# A nanobody against a YopX family protein

The chemical problem at this site on a YopX family protein is a mixed surface: greasy strands and a helix lie beside loops carrying charges and exposed backbone. A binder has to cover the nonpolar parts without stranding polar groups away from water. All structures and binding effects here are computed, and none is an experimental finding.

Target: MRKYKFRGKSADTKEWLVGALVPNGKRPCIAPFGELFHLEEVSHETVGQFVELTDRNKREVYEGDILKWKEYDFEKIGVVIWSPSGVFIGHPREHGIQCIGVASTIKETEIIGNIHDNLDLLKGASNG

Starting nanobody: EVQLVESGGGLVQAGGSLRLSCVASGITFGNKYMAWYRQPPGNERDWVATIILSATDYADSVKGRFTVSRDNAKNTLYLQMNSLEPEDTATYYCWDYFGSIWGQGTLVTVSS

Co-folded model of the target and the binder:
Amino acid sequence: MRKYKFRGKSADTKEWLVGALVPNGKRPCIAPFGELFHLEEVSHETVGQFVELTDRNKREVYEGDILKWKEYDFEKIGVVIWSPSGVFIGHPREHGIQCIGVASTIKETEIIGNIHDNLDLLKGASNG
Amino acid sequence: EVQLVESGGGLVQAGGSLRLSCVASGITFGNKYMAWYRQPPGNERDWVATIILSATDYADSVKGRFTVSRDNAKNTLYLQMNSLEPEDTATYYCWDYFGSIWGQGTLVTVSS
Repeated sequence: MRKYKFRGKSADTKEWLVGALVPNGKRPCIAPFGELFHLEEVSHETVGQFVELTDRNKREVYEGDILKWKEYDFEKIGVVIWSPSGVFIGHPREHGIQCIGVASTIKETEIIGNIHDNLDLLKGASNG
Repeated sequence: EVQLVESGGGLVQAGGSLRLSCVASGITFGNKYMAWYRQPPGNERDWVATIILSATDYADSVKGRFTVSRDNAKNTLYLQMNSLEPEDTATYYCWDYFGSIWGQGTLVTVSS
């Protein structure tokens, strides 16, 4: 498992790429693993780091993913944030931060989208 | 250590606009989860807006009038305030959820 793995949306095709992040001034690129000498520009705001965890469906979790889980009788939704000090979940309306550094905790969650493709999911979750 | 410095406050007539800035220093990955709060005179601190990565949300009282944004190259959080009302008079604070730290605040006074 690569510790430094990123995703980003191609600036040209708008498709998601996964690989190594290559700084290129104001236009970052991703170099897909296993594809020698392939370097593609991505939209800076879409770049997200792999957090070294998978959800309940074994999907790899990246910064910017929207997770869904249950607390008691309530569905909760939040955004994954990577930092050197840990992996956190926050919600723009819930005014709190939750550490998710335990693999068993995130394995109980489900990725339902990301803030770049599915921002509307956060607006519908304010019922919690 | 993280430090936050708000600026851009002042006296403005109702209907006017102001842009507040919050400059962060000492953050290597910060500004990812930040908020604006305000404290009206004699009252408690109220939530105004939050930004988490690129996602934002607003208190109902400011929705449509205020916009939060971030310039990562400058480590700066902005609050663009339009159509200001006397009820918007307050000291405005930025908050960094990761550092659990407030700025010193910037006073906004909206005259009728």

Numbering runs sequentially along each chain, with no antibody scheme. Every swap is made in the nanobody, on the running best.

## The strand face and its rim

Judged against the starting design, the variant with Y33W and I52M has a far looser predicted hold on the target. The binder's Tyr33, in CDR1, and Ile52, in CDR2, share the target's Ile81 and Gly90. Trp33 spreads onto Val79 and Pro92, which Ile52 used to cover, while Met52 keeps only Pro92 and the pose shifts. Crowding is plausible, but neither swap can be blamed alone.

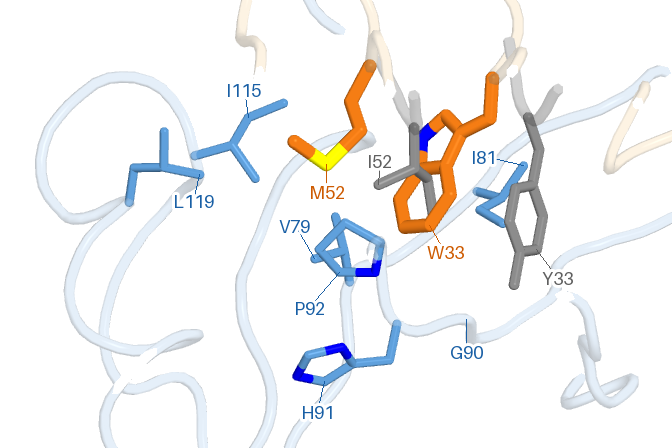
Y33W and I52M near target Val79, Ile81, Gly90 and Pro92, with old side chains gray, new ones orange and target residues blue. In every panel, a dashed line is a polar contact in that particular model; the description keeps to bonds found in a majority of the models.

The next step, L53P, is predicted to worsen binding greatly. Leu53 in CDR2 rests against the target's Glu63 and Ile115; with proline, the model cannot place the binder reliably. Proline has less reach and restricts the backbone, and either could matter.

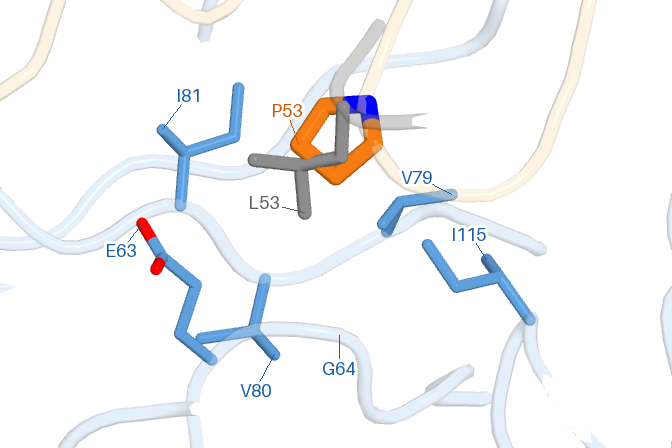
L53P laid onto the earlier pose, near target Glu63 and Ile115.

After Y33K, the modelled interface is much less stable. Lysine gives up the ring's packing on target Ile81 and Gly90 and forms a salt bridge with Glu63, in a different pose. A charge pair seems a poor trade for covering that nonpolar patch.

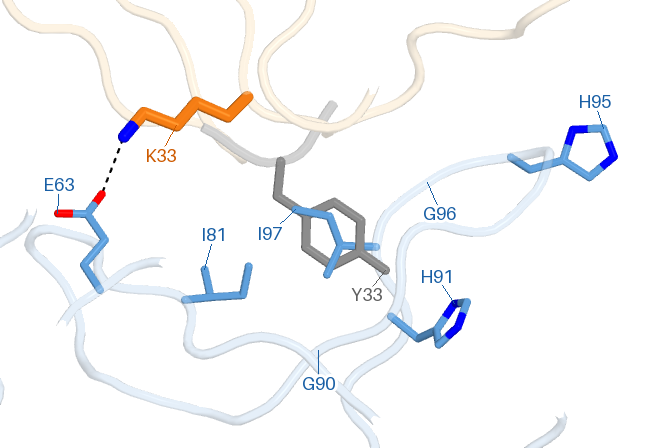
Y33K with target Glu63, Ile81 and Gly90.

Modelled together, F29L and Y33L appear to impair binding severely. The binder's Phe29, in CDR1, lay on target Ser83 and Pro84, and Tyr33 on the strand face. With both rings gone, no trustworthy pose emerges to show which loss matters.

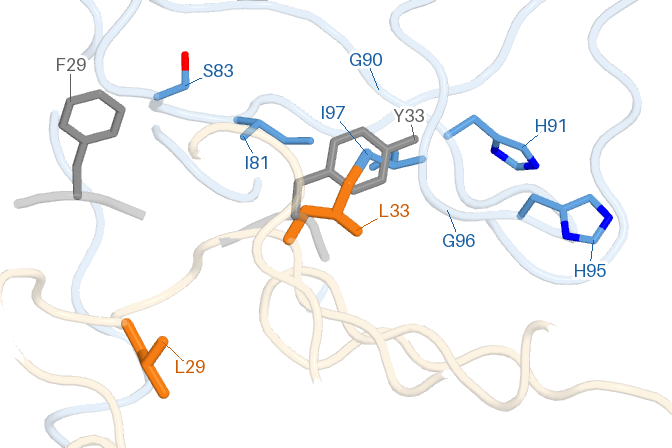
Y33L and F29L with target Ile81, Ser83 and Gly90.

Pairing F29L with T56V is expected to leave the binder about as able to bind. Leu29 keeps the contacts with target Ser83 and Pro84, and CDR2 position 56 merely loses a glancing touch on Pro92. This points to Y33L as the likelier cause of the previous result. The starting design remains the running best.

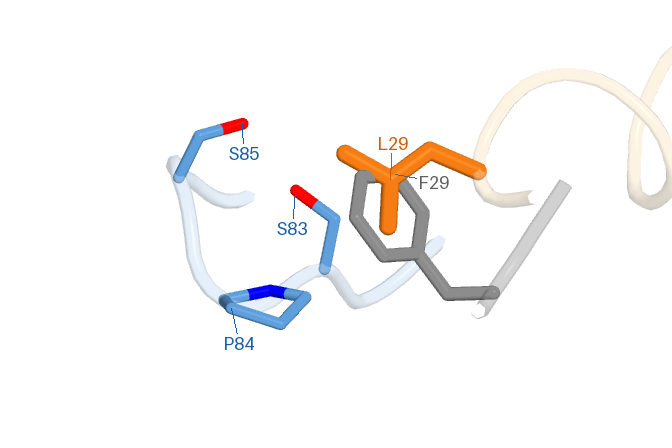
F29L beside target Ser83, Pro84 and Ser85.

## The helix patch and the strand edges

With A55V, the predicted hold is firmer, and the variant becomes the running best. Ala55 in CDR2 only grazes the target's Ile115, Leu119 and Leu122, whereas valine packs against them and reaches Pro92. Its extra methyl groups probably fill a nonpolar gap between helix and loop. The binder's Lys32 also gains packing on target Glu63, and its Phe98 on Ser83.

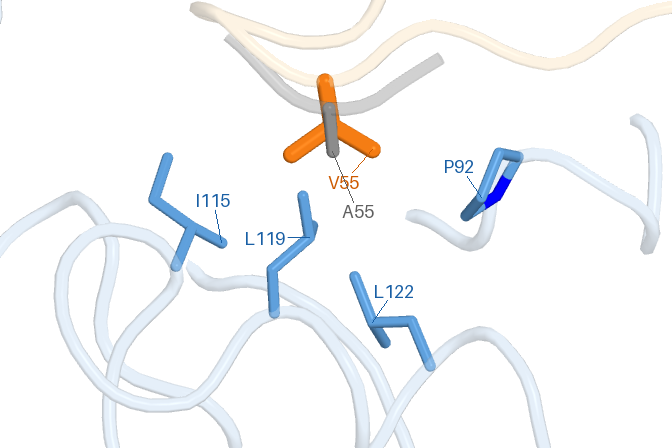
A55V among target Pro92, Ile115, Leu119 and Leu122.

For K32Y, computed binding worsens sharply. Lys32 in CDR1 forms a salt bridge with target Glu63, hydrogen-bonds to the Trp82 backbone and packs on Ile81. Tyrosine does none of this and just brushes Ser83 and Pro84. The spot seems to suit a flexible chain with a positive tip.

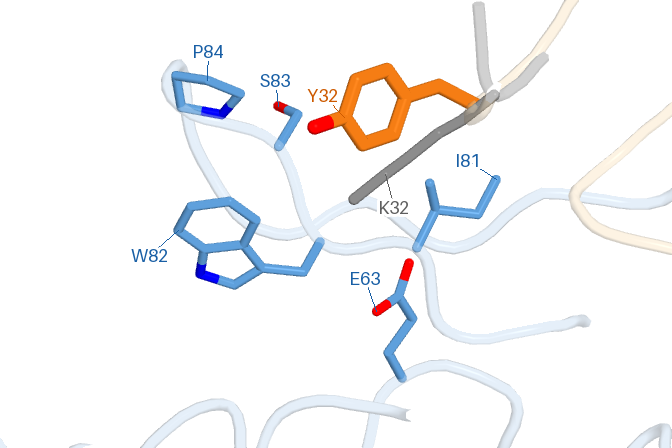
K32Y with target Glu63, Ile81 and Trp82.

The interface after I52V and Y58S is predicted to be about as stable as before. Val52 keeps isoleucine's contacts with target Val79, Ile81 and Gly90 through Pro92. Ser58, also in CDR2, still bonds to Arg93 through the binder's backbone, which needs no particular side chain. Neither swap is kept.

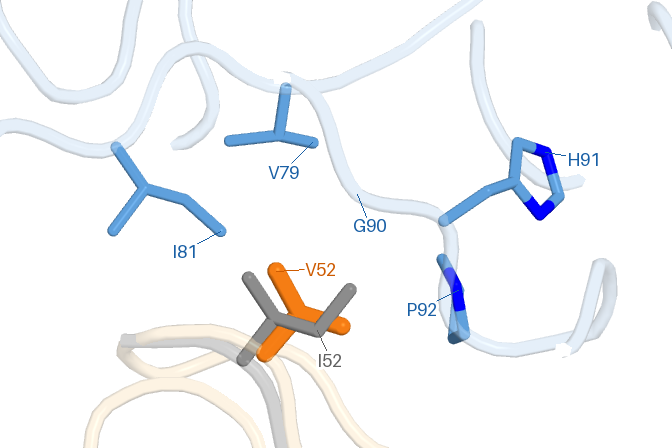
I52V against target Val79, Ile81, Gly90 and Pro92.

In the model, V55N with Y97V appears to impair binding badly. No reliable pose remains. Asparagine puts a polar amide where Val55 met the target's leucines, and valine removes the CDR3 ring that lay along target His95, Gly96 and Ile97. Either could be responsible.

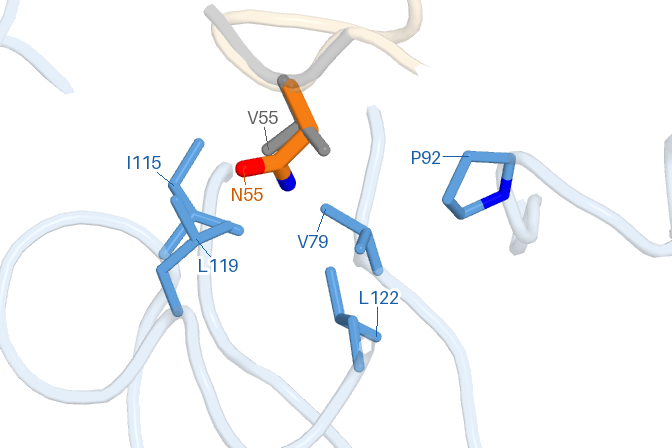
V55N laid onto the earlier pose, near target Pro92, Ile115, Leu119 and Leu122.

## The loops flanking the strands

Y33Q is expected to leave the binder far less able to bind. In the running best, Tyr33 packs on target Ile81, Gly90, Gly96 and Ile97 and hydrogen-bonds to the backbone of His91 and Gly96. Glutamine bonds to the His91 and Glu94 backbone but loses the packing, and the binder's Lys32 loses its salt bridge. Hydrogen bonds apparently cannot replace the ring.

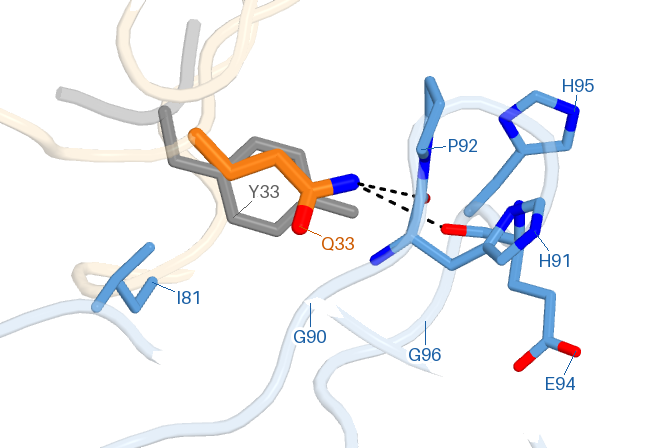
Y33Q with target Ile81, Gly90, His91 and Glu94.

Against the running best, F29D with S100K gives a firmer predicted hold, and both swaps are carried forward. Asp29 stays on target Ser83 but leaves Pro84, while Lys100 in CDR3 grazes Ile97, where serine had no steady partner. These contacts do not explain the gain, and neither swap can claim it alone.

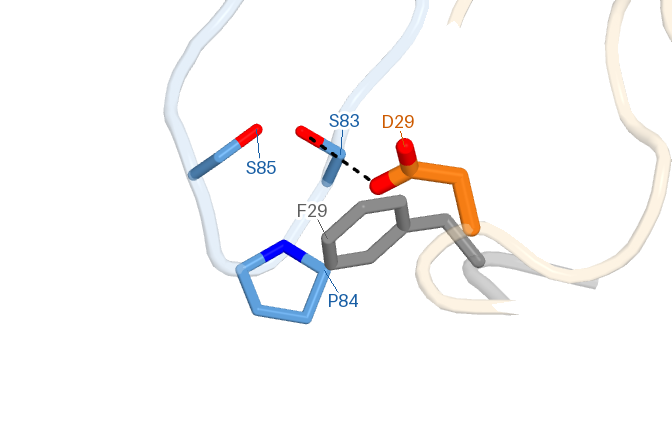
F29D beside target Ser83, Pro84 and Ser85.

For K32L with T50A, predicted binding falls steeply. Leu32 keeps target Ile81 but loses the Glu63 salt bridge and the bond to Trp82. Ala50 in CDR2 still touches Pro92, without threonine's hydrogen bond to its backbone. The swaps are not separated, but the result fits K32Y in suggesting that nonpolar contact cannot replace the lysine's charged tip.

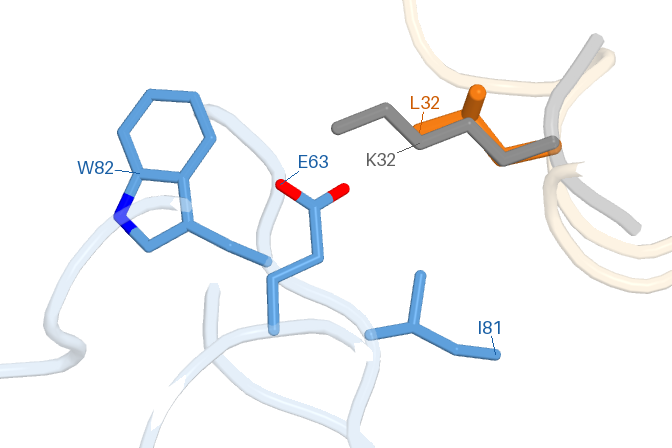
K32L with target Glu63, Ile81 and Trp82.

After F98I, the modelled interface is more stable, making this the running best. Phe98 in CDR3 touches target Ile81, Ser83, Phe88 and Ile97; isoleucine keeps only Phe88 and Ile97, and the binder's Lys32 regains its packing on Glu63. A smaller side chain may let its neighbours settle, though the contacts do not establish that.

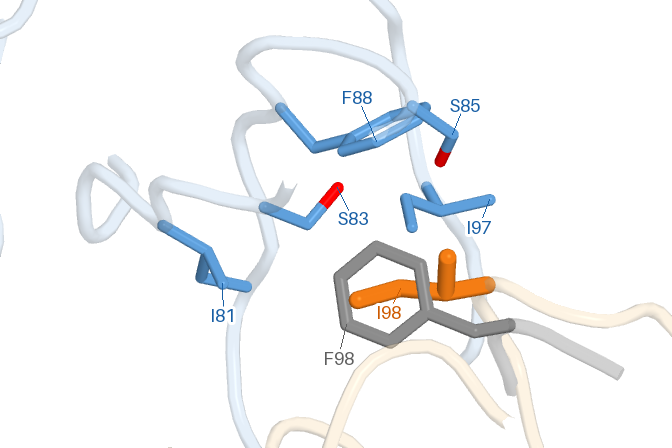
F98I near target Ile81, Ser83, Phe88 and Ile97.

Modelling D29Y suggests that it impairs binding. In the running best, Asp29 packs on target Ser83 and hydrogen-bonds to Ser85. Tyrosine lies on Pro84 and Ser85 and loses that bond. This serine-rich loop may prefer a small polar partner, although phenylalanine and leucine were accommodated earlier.

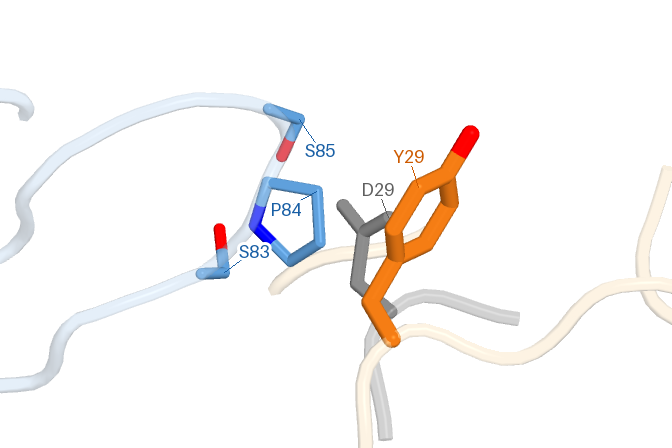
D29Y beside target Ser83, Pro84 and Ser85.

Y97W is predicted to leave the binder less able to bind. The binder's Tyr97 runs along target His95, Gly96 and Ile97, but tryptophan keeps only Gly96. The binder's Tyr58 and framework Asp60 also lose their links to target Arg93, so the larger ring probably disturbs the fit along this loop.

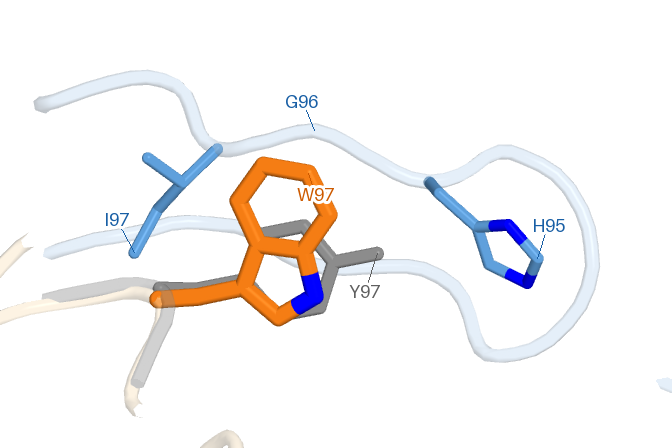
Y97W along target His95, Gly96 and Ile97.

## Around the target's Gly90 and Pro92

With Y33F and S54N, the predicted hold is neither firmer nor looser, and the running best stands. Phe33 keeps the packing on target Ile81, Gly90 and Ile97 without tyrosine's hydrogen bonds. CDR2 position 54 trades faint contact with Ile115 and His116 for faint contact with Glu45. At position 33, the ring seems to matter more than the hydroxyl.

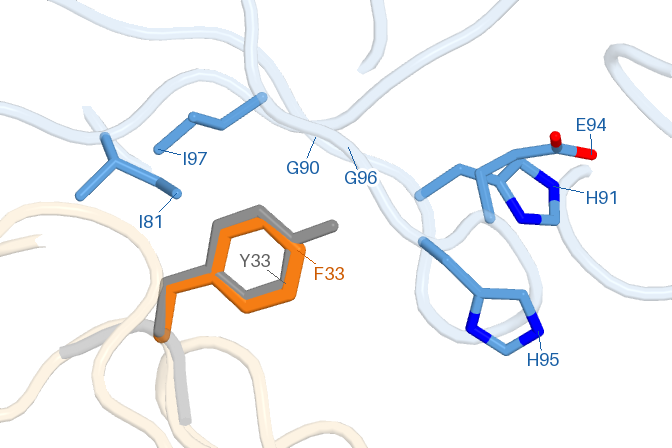
Y33F with target Ile81, Gly90, His91 and Ile97.

For V55P, computed binding worsens. Pro55 still meets target Ile115, Leu119 and Leu122 but loses Pro92, and the binder's Ile52 slips off His91. Valine's advantage may lie in bridging helix and loop, which neither alanine nor proline does.

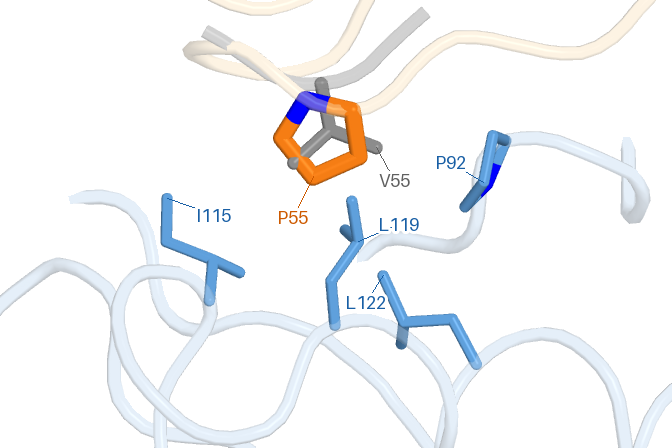
V55P among target Pro92, Ile115, Leu119 and Leu122.

## What this surface asks of a binder

The best design carries F29D, A55V, F98I and S100K. It is predicted to bind far better than the start, with a confidently modelled interface.

Final nanobody: EVQLVESGGGLVQAGGSLRLSCVASGITDGNKYMAWYRQPPGNERDWVATIILSVTDYADSVKGRFTVSRDNAKNTLYLQMNSLEPEDTATYYCWDYIGKIWGQGTLVTVSS

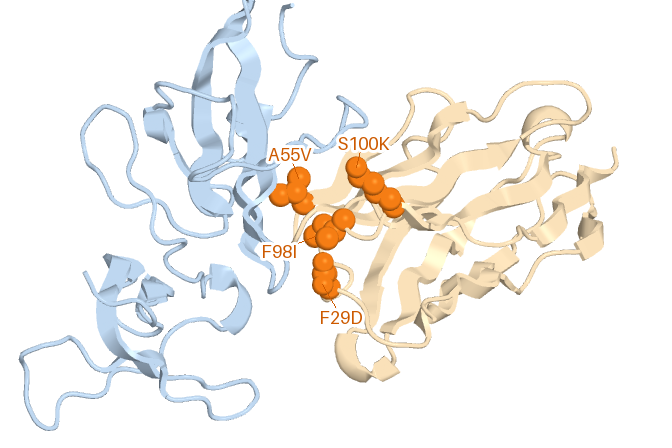
The final complex, with the target pale blue, the binder pale orange and side chains that differ from the start as orange spheres.

The predictions favor a compact nonpolar core: tyrosine or phenylalanine at binder position 33 over target Ile81 and Gly90, isoleucine or valine at 52, leucine at 53, and valine at 55 between Pro92 and the helix. In CDR3, they favor tyrosine at 97 along the His95 loop and isoleucine at 98 against Phe88.

Around that core, they favor Lys32 paired with target Glu63, and aspartate over tyrosine at 29 near Ser85. The binder's Thr50 bonds to the Pro92 backbone and its Asp57 and Asp60 pair with Arg93, though none is tested alone. The predictions argue against removing the ring at 33 or the charge at 32, against proline at 53 or 55, and against tryptophan at 97. Here, a well-fitted side chain seems to count for more than a large one.